Researcher: How does a nanobody grip a surface where charged side chains lie among aromatic rings and small polar groups, given that burying a charge without a partner is costly? The target is a bacterial glyoxalase/bleomycin resistance protein/dioxygenase.

Target sequence: MKRFHIALAVANLDESIGDYSRRLGQSPSAVVPGQYAMWRTDLLNFSINEKPEKAGQLRHIGFEDDAAEGYSSSFDVNGLEWELFSAAEQDARIVSTYGIPAPR

Starting nanobody: QVQLQESGGGLVQAGGSLKLSCTASGLTISKYLMGWFRQIARKKREFVASISASGVFTNYLDSVKGRFIISRDDAKNTLYLQMNSLKPEDTAVYYCAALGGEIFSRAPNEWDYWGQGTQVTVSS

Structure prediction before any mutation:
């Protein structure tokens, strides 16, 4: 596995970017103002979406893996969604969804 | 107000085909991940297919892959599901759904807007 993926809902994107950039020791790899941010560290693919009513909720987890084909998921025994995707597939879907340049 | 309205359900023999439609109002589907879910009686809603806002990325439930085709017509603000080679186990209420601000999810509770559903019944 290349990176573990965590997706959280947050109340305020800008405040969360500040807090999580400090905790992760780097700025985001992708930012969509008012909507979305993602960090790629050596071990972690960490993303947040601005959804105030769901702030603090874990939306899904999974693995970023260069060997993955497409973007897939399954549910574990507790109903949590586990995604599997390559960094390239995630980048392409971010560009397509949000209309921004490819993440770094 | 956002409304998603499904049509095209009905009764069909096994091996037959149906095409479902979902027309949106109050929402521009070209800005959303659009999807189809189904609910077999007394079971949880199950992801069937999704298509990205751009139309470039699709995902399918494994058991329908190769038989079902999701598509969109953004000019008509309408989502489609072509269902071929239908089997009795495809019998369900089919729901149209929309998700903003996400690239993919199979979890029904993640999706923002829902239609009221259309019944598909496949007889053996």
């Amino acid at each position: 596995m290349k990176r573990f993926h965590i997706a959280l809902a947050v109340a305020n994107l800008d405040e969360s970017i500040g807090d999580y950039s400090r905790r992760l020791g780097q700025s985001p790899s992708a930012v969509v103002p008012g909507q979305y941010a993602m960090w790629r560290t050596d071990l972690l693919n960490f993303s947040i979406n601005e959804k105030p009513e769901k702030a603090g909720q874990l939306r899904h987890i999974g693995f970023e893996d260069d060997a993955a084909e497409g973007y897939s998921s399954s549910f574990d025994v507790n109903g949590l969604e586990w995604e599997l995707f390559s960094a390239a597939e995630q980048d392409a879907r971010i560009v397509s969804t949000y209309g921004i340049p490819a993440p770094r | 107000q956002v409304q998603l309205q499904e049509s095209g359900g009905g009764l069909v023999q096994a091996g037959g085909s149906l095409k479902l439609s979902c027309t949106a109002s109050g929402l521009t589907i070209s800005k959303y991940l659009m999807g189809w879910f189904r609910q077999i009686a007394r079971k949880k809603r199950e992801f069937v297919a999704s298509i990205s806002a751009s139309g470039v990325f699709t995902n399918y439930l494994d058991s329908v892959k190769g038989r079902f085709i999701i598509s969109r017509d953004d000019a008509k603000n309408t989502l489609y599901l072509q269902m071929n080679s239908l089997k009795p186990e495809d019998t369900a209420v089919y729901y149209c759904a929309a998700l903003g601000g996400e690239i993919f999810s199979r979890a029904p509770n993640e999706w923002d807007y829902w239609g009221q559903g259309t019944q598909v019944t496949v007889s053996s």

Modeller: Every structure and binding effect here is computed, not measured. Numbering is sequential along each chain, not an antibody scheme. The binder's CDR2 rests against a target helix around Arg93 and Ser96. Its CDR3 covers that helix and nearby strands, with salt bridges to the target's Arg59 and Lys51. Each candidate is compared with the parent, the best design so far.

Researcher: Which binds more strongly, the parent or a candidate with F57Y and R106G?

Modeller: The parent, by prediction. In CDR2, Tyr57 keeps the phenylalanine's packing on target Ala92, Arg93 and Ser96. In CDR3, Gly106 retains a backbone hydrogen bond to target Glu81 but loses the arginine's packing on Ser73 and Phe75. That loss is a plausible cause, though the edits are not separated.

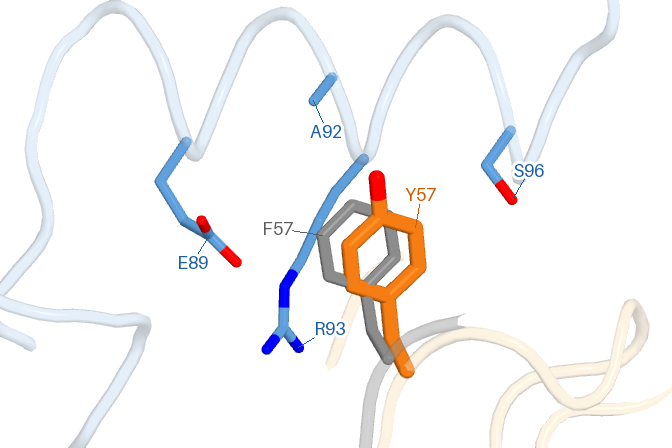
F57Y near target Ala92, Arg93 and Ser96, with the old side chain gray, the new one orange and target residues blue. Throughout, dashed lines are the polar contacts of just the one model drawn; the description keeps to bonds found in a majority of the models.

Researcher: Is A107S favourable for binding?

Modeller: It is predicted to be favourable, and joins the parent. Alanine and serine at this CDR3 position both pack on target Phe75, so the contacts leave the gain unexplained.

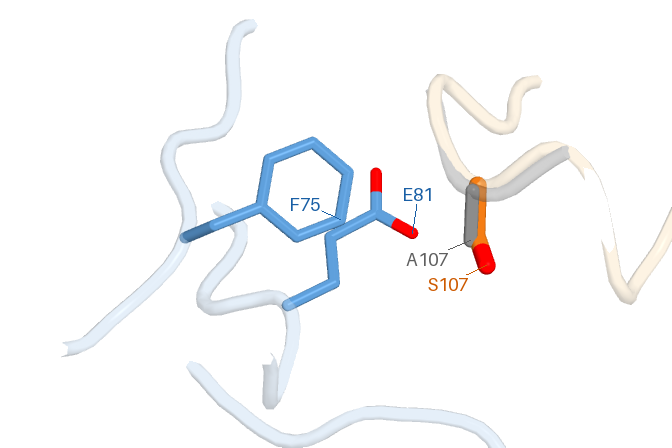
A107S beside target Phe75 and Glu81.

Researcher: Does F57D outperform the parent?

Modeller: No, it is expected to underperform badly, and no reliable bound structure emerges. Phe57 lies against the target helix at Ala92, Arg93 and Ser96. A short, charged aspartate probably cannot replace that broad ring, even with an arginine nearby.

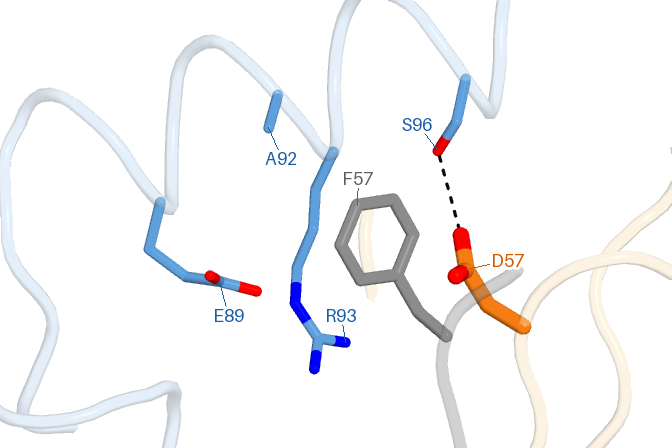
F57D near target Glu89, Ala92, Arg93 and Ser96.

Researcher: Would R106L bind less well?

Modeller: Yes, less well in the model. Leucine packs along target residues Ser73 to Phe75 and on Glu81, but cannot make the arginine's hydrogen bond to the Ser73 backbone. The binder's Phe104 also loses target Ser72. Wider packing apparently does not compensate, and Arg106 stays.

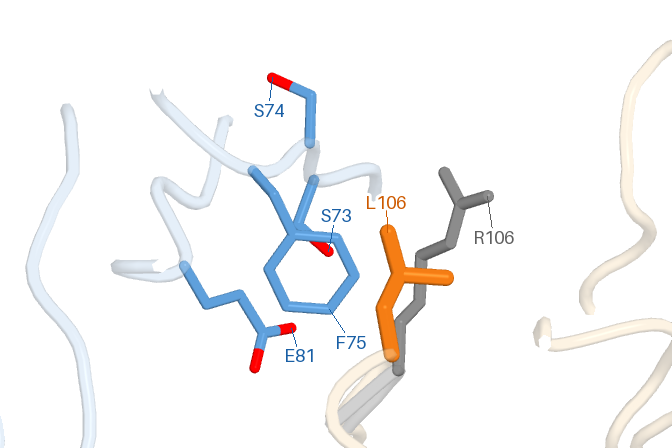
R106L beside target Ser73, Ser74, Phe75 and Glu81.

Researcher: How does F57Y with F104W rank against the parent?

Modeller: The candidate appears stronger in the prediction, and both edits carry forward. In CDR3, Trp104 keeps the phenylalanine's packing on target Tyr71 and Ser72, extends it to Ser73 and Glu83, and hydrogen-bonds to Ser73 and Glu81. A larger ring with an NH donor plausibly suits this polar strand surface. Tyr57 loses target Ala92, and neither edit is tested alone.

Other binder residues adjust. Ser107 trades target Phe75 for hydrogen bonding to Glu81, Glu110 bonds to target His60 but nears the like-charged Glu81, and Asn59 loses its bonds to target Tyr71 and Arg93.

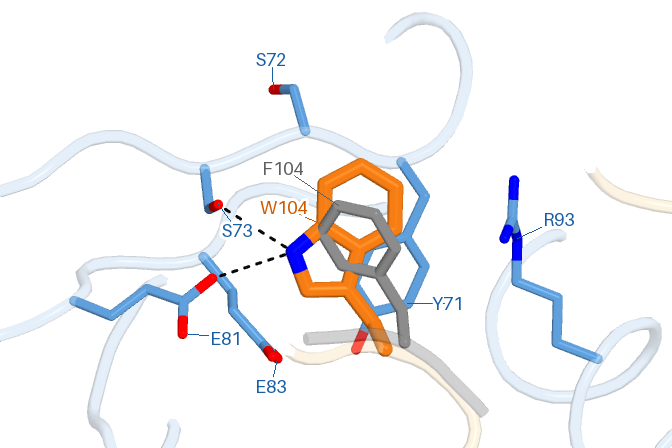
F104W among target Tyr71, Ser72, Ser73, Glu81 and Glu83.

Researcher: Is S107D favourable or unfavourable?

Modeller: Strongly unfavourable by prediction, with no trustworthy complex. Ser107 bonds to target Glu81 through both backbone and hydroxyl. Aspartate would replace that hydroxyl donor with a negative charge facing another, which likely repels.

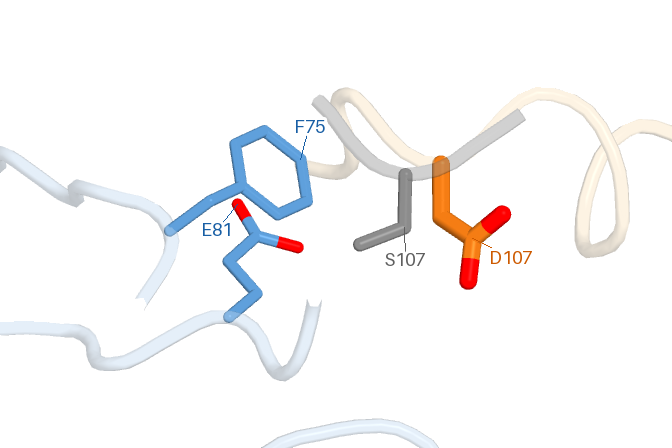
S107D beside target Phe75 and Glu81.

Researcher: Does R106A beat the parent?

Modeller: No, its computed binding is far weaker, and its placement is uncertain. Arg106 packs on target Phe75, which a methyl group would struggle to reach. With glycine and leucine also in losing candidates, arginine's combination of length and polar tip seems to matter.

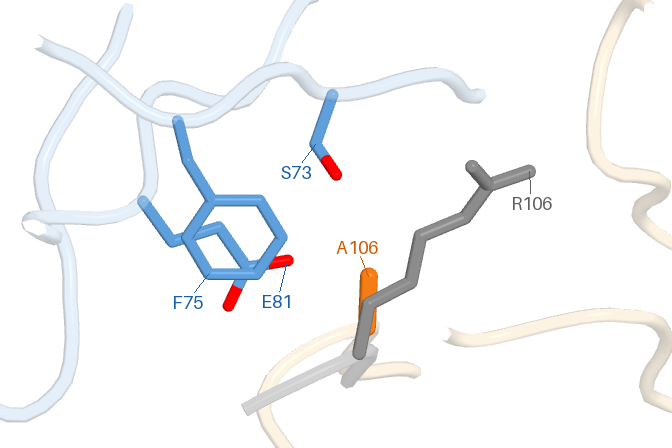
R106A near target Ser73, Phe75 and Glu81.

Researcher: Would I103T weaken binding?

Modeller: Yes, greatly, according to the model, which finds no convincing arrangement. Ile103 in CDR3 nestles between target Tyr71 and the helix residues Arg93, Ile94 and Thr97. Smaller, more polar threonine may fill that space poorly, at least in this parent.

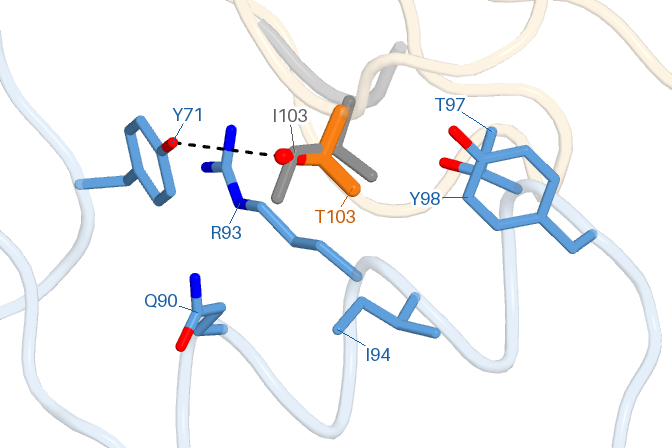
I103T among target Tyr71, Arg93, Ile94 and Thr97.

Researcher: Where does G100F with S107Y rank?

Modeller: Far below the parent in predicted binding, without a dependable bound structure. In the parent's CDR3, Gly100 makes a backbone hydrogen bond to target Lys51, while Ser107 holds target Glu81. Either new ring could crowd the interface, and the blame cannot be divided.

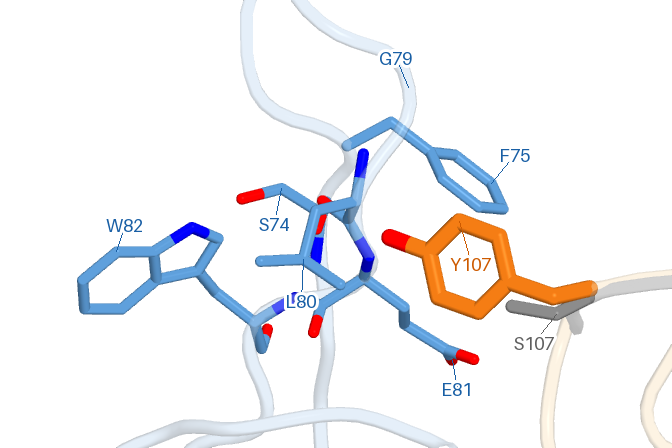
S107Y, with the candidate laid onto the parent's pose, near target Phe75, Glu81 and Trp82.

Researcher: Does G100L help or hurt?

Modeller: It is expected to help, and becomes part of the parent. Leucine preserves the backbone bond to target Lys51 and adds packing on Gln35, probably covering surface that glycine leaves bare. The binder's Glu102 gains packing on target Asn49 and no longer sits near the like-charged Glu83, while binder Glu110 packs on target His60.

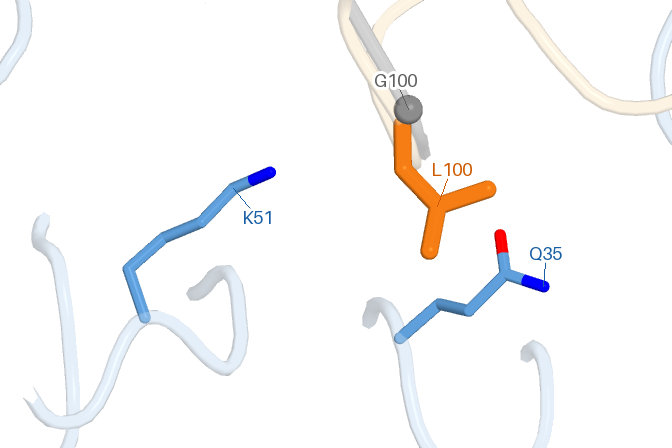
G100L beside target Gln35 and Lys51.

Researcher: Does S54Y with E102Y outperform the parent?

Modeller: No, it falls far short in the prediction. In CDR2, Ser54 hydrogen-bonds to target Ser96, whereas Tyr54 bonds to it backbone to backbone and packs from Ser96 to Gly99. In CDR3, Tyr102 packs on target Asn49, Lys51 and Arg59, but gives up the glutamate's salt bridge to Arg59 and backbone bond to Tyr98.

Other contacts come and go, with binder Leu100 losing target Gln35 and binder Trp104 losing its bond to Ser73. The missing charge pair is a reasonable suspect, but either edit could be responsible.

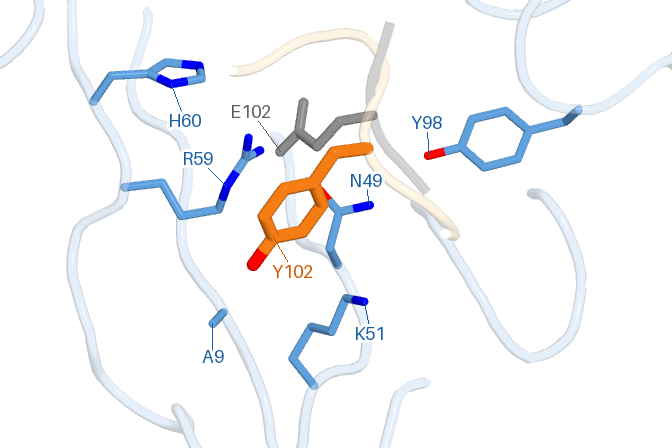
E102Y among target Asn49, Lys51, Arg59 and Tyr98.

Researcher: Would S52Y bind less well than the parent?

Modeller: Yes, much less well by prediction, and the model cannot place it with confidence. Ser52 in CDR2 only grazes target Thr97, so there may be too little room for a ring.

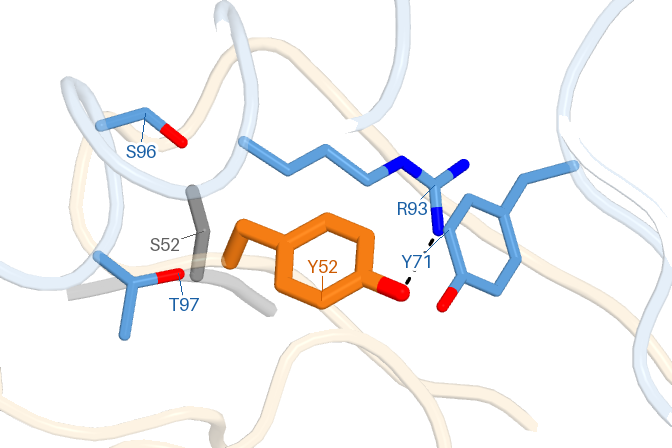
S52Y near target Tyr71, Arg93, Ser96 and Thr97.

Researcher: With Leu100 in the parent, how does I103T rank?

Modeller: They look equivalent in computed binding, so Ile103 stays. Threonine packs on and hydrogen-bonds to target Arg93, giving up Tyr71, Gln90, Ile94 and Thr97. Binder Glu110 and Trp111 gain backbone bonds to target Lys54, while binder Tyr57, Leu100 and Gly101 lose contacts. These changes may offset one another, but they do not explain why the same edit fares so differently before G100L. Its cost seems to depend on the parent.

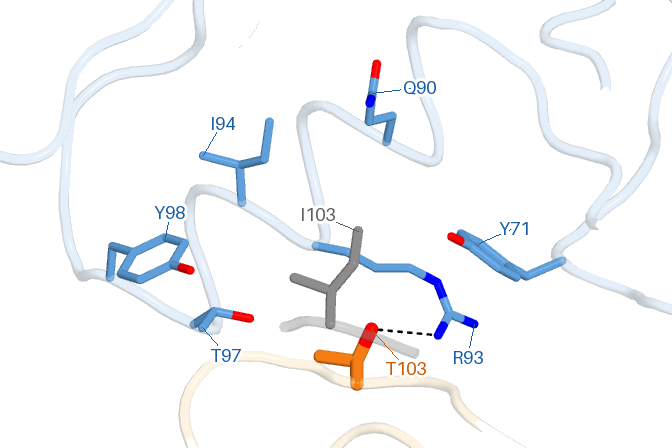
I103T near target Tyr71, Gln90, Arg93, Ile94 and Thr97.

Researcher: Is L100Y favourable?

Modeller: No, it is predicted to be very unfavourable. Tyrosine keeps the packing on target Gln35 and the backbone bond to Lys51, and even adds a hydrogen bond to Gln35. However, binder Glu102 and Glu110 lose their packing on target Asn49 and His60. The ring may shift the loop, costing more than the local bond earns.

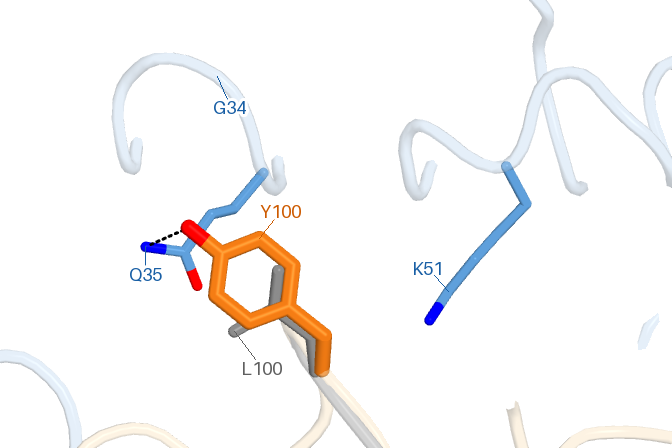
L100Y beside target Gly34, Gln35 and Lys51.

Researcher: Does S52G do better than the parent?

Modeller: No, far worse in modelled binding. Glycine makes no lasting contact, but losing a light touch on target Thr97 hardly explains so much. Binder Glu110 gains a backbone bond to target Lys54, while binder Leu100, Glu102 and Ser107 lose contacts with Gln35, Asn49 and Glu81 respectively. Since tyrosine also fares badly, serine may support the loops' shape in a tight space.

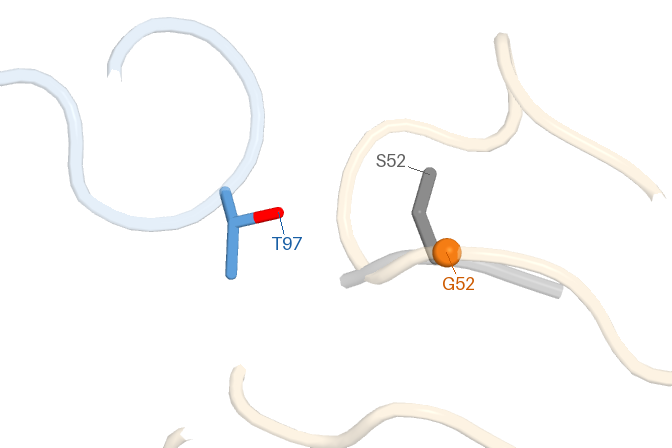
S52G beside target Thr97.

Researcher: Would L100P reduce binding?

Modeller: Yes, the expected drop is large, with no credible complex. Leu100 packs on target Gln35 and bonds to Lys51 through its backbone. Proline restricts backbone angles and lacks an amide hydrogen, so it may distort this part of CDR3.

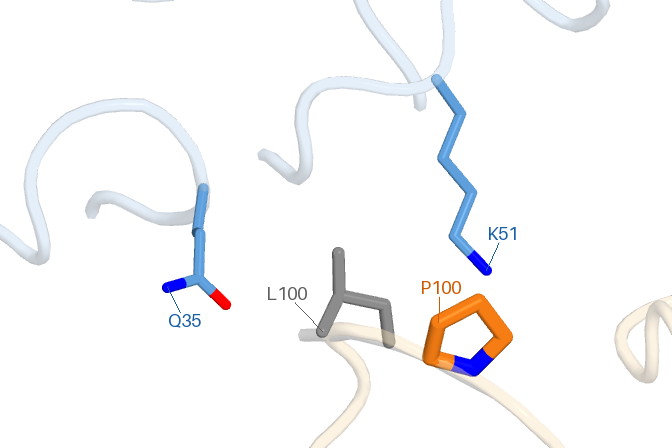
L100P beside target Gln35 and Lys51.

Researcher: Which design is best overall?

Modeller: The one carrying F57Y, G100L, F104W and A107S. It is predicted to bind far better than the start, with a confidently modelled interface.

Its sequence: QVQLQESGGGLVQAGGSLKLSCTASGLTISKYLMGWFRQIARKKREFVASISASGVYTNYLDSVKGRFIISRDDAKNTLYLQMNSLKPEDTAVYYCAALLGEIWSRSPNEWDYWGQGTQVTVSS

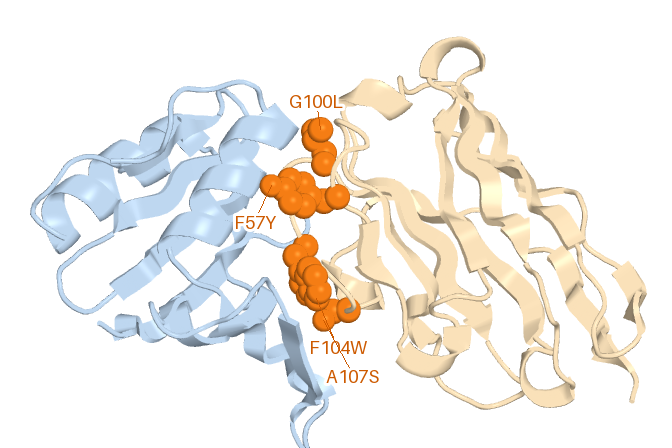
The whole final complex, with the target pale blue, the binder pale orange and side chains that differ from the start as orange spheres.

Researcher: What does this target want from a binder?

Modeller: The predictions favour an interface carried mainly by CDR3. They prefer leucine at 100 against target Gln35, arginine at 106 over target Phe75, and a small hydroxyl at 107 for target Glu81. Tryptophan at 104 appears to suit the strand around target Ser73, though its gain is shared with F57Y. Isoleucine at 103 packs between target Tyr71 and the helix, with threonine tolerated only alongside Leu100.

The best design also keeps binder Glu102 and Asp112 paired with target Arg59 and Lys51. In CDR2, the predictions favour an aromatic ring at 57 against the helix and serine at 52.

They argue against aspartate at 57 or 107, shortening 106, tyrosine or proline at 100, and tyrosine or glycine at 52. Extra local contacts are a poor guide when the rest of the loop loses its hold.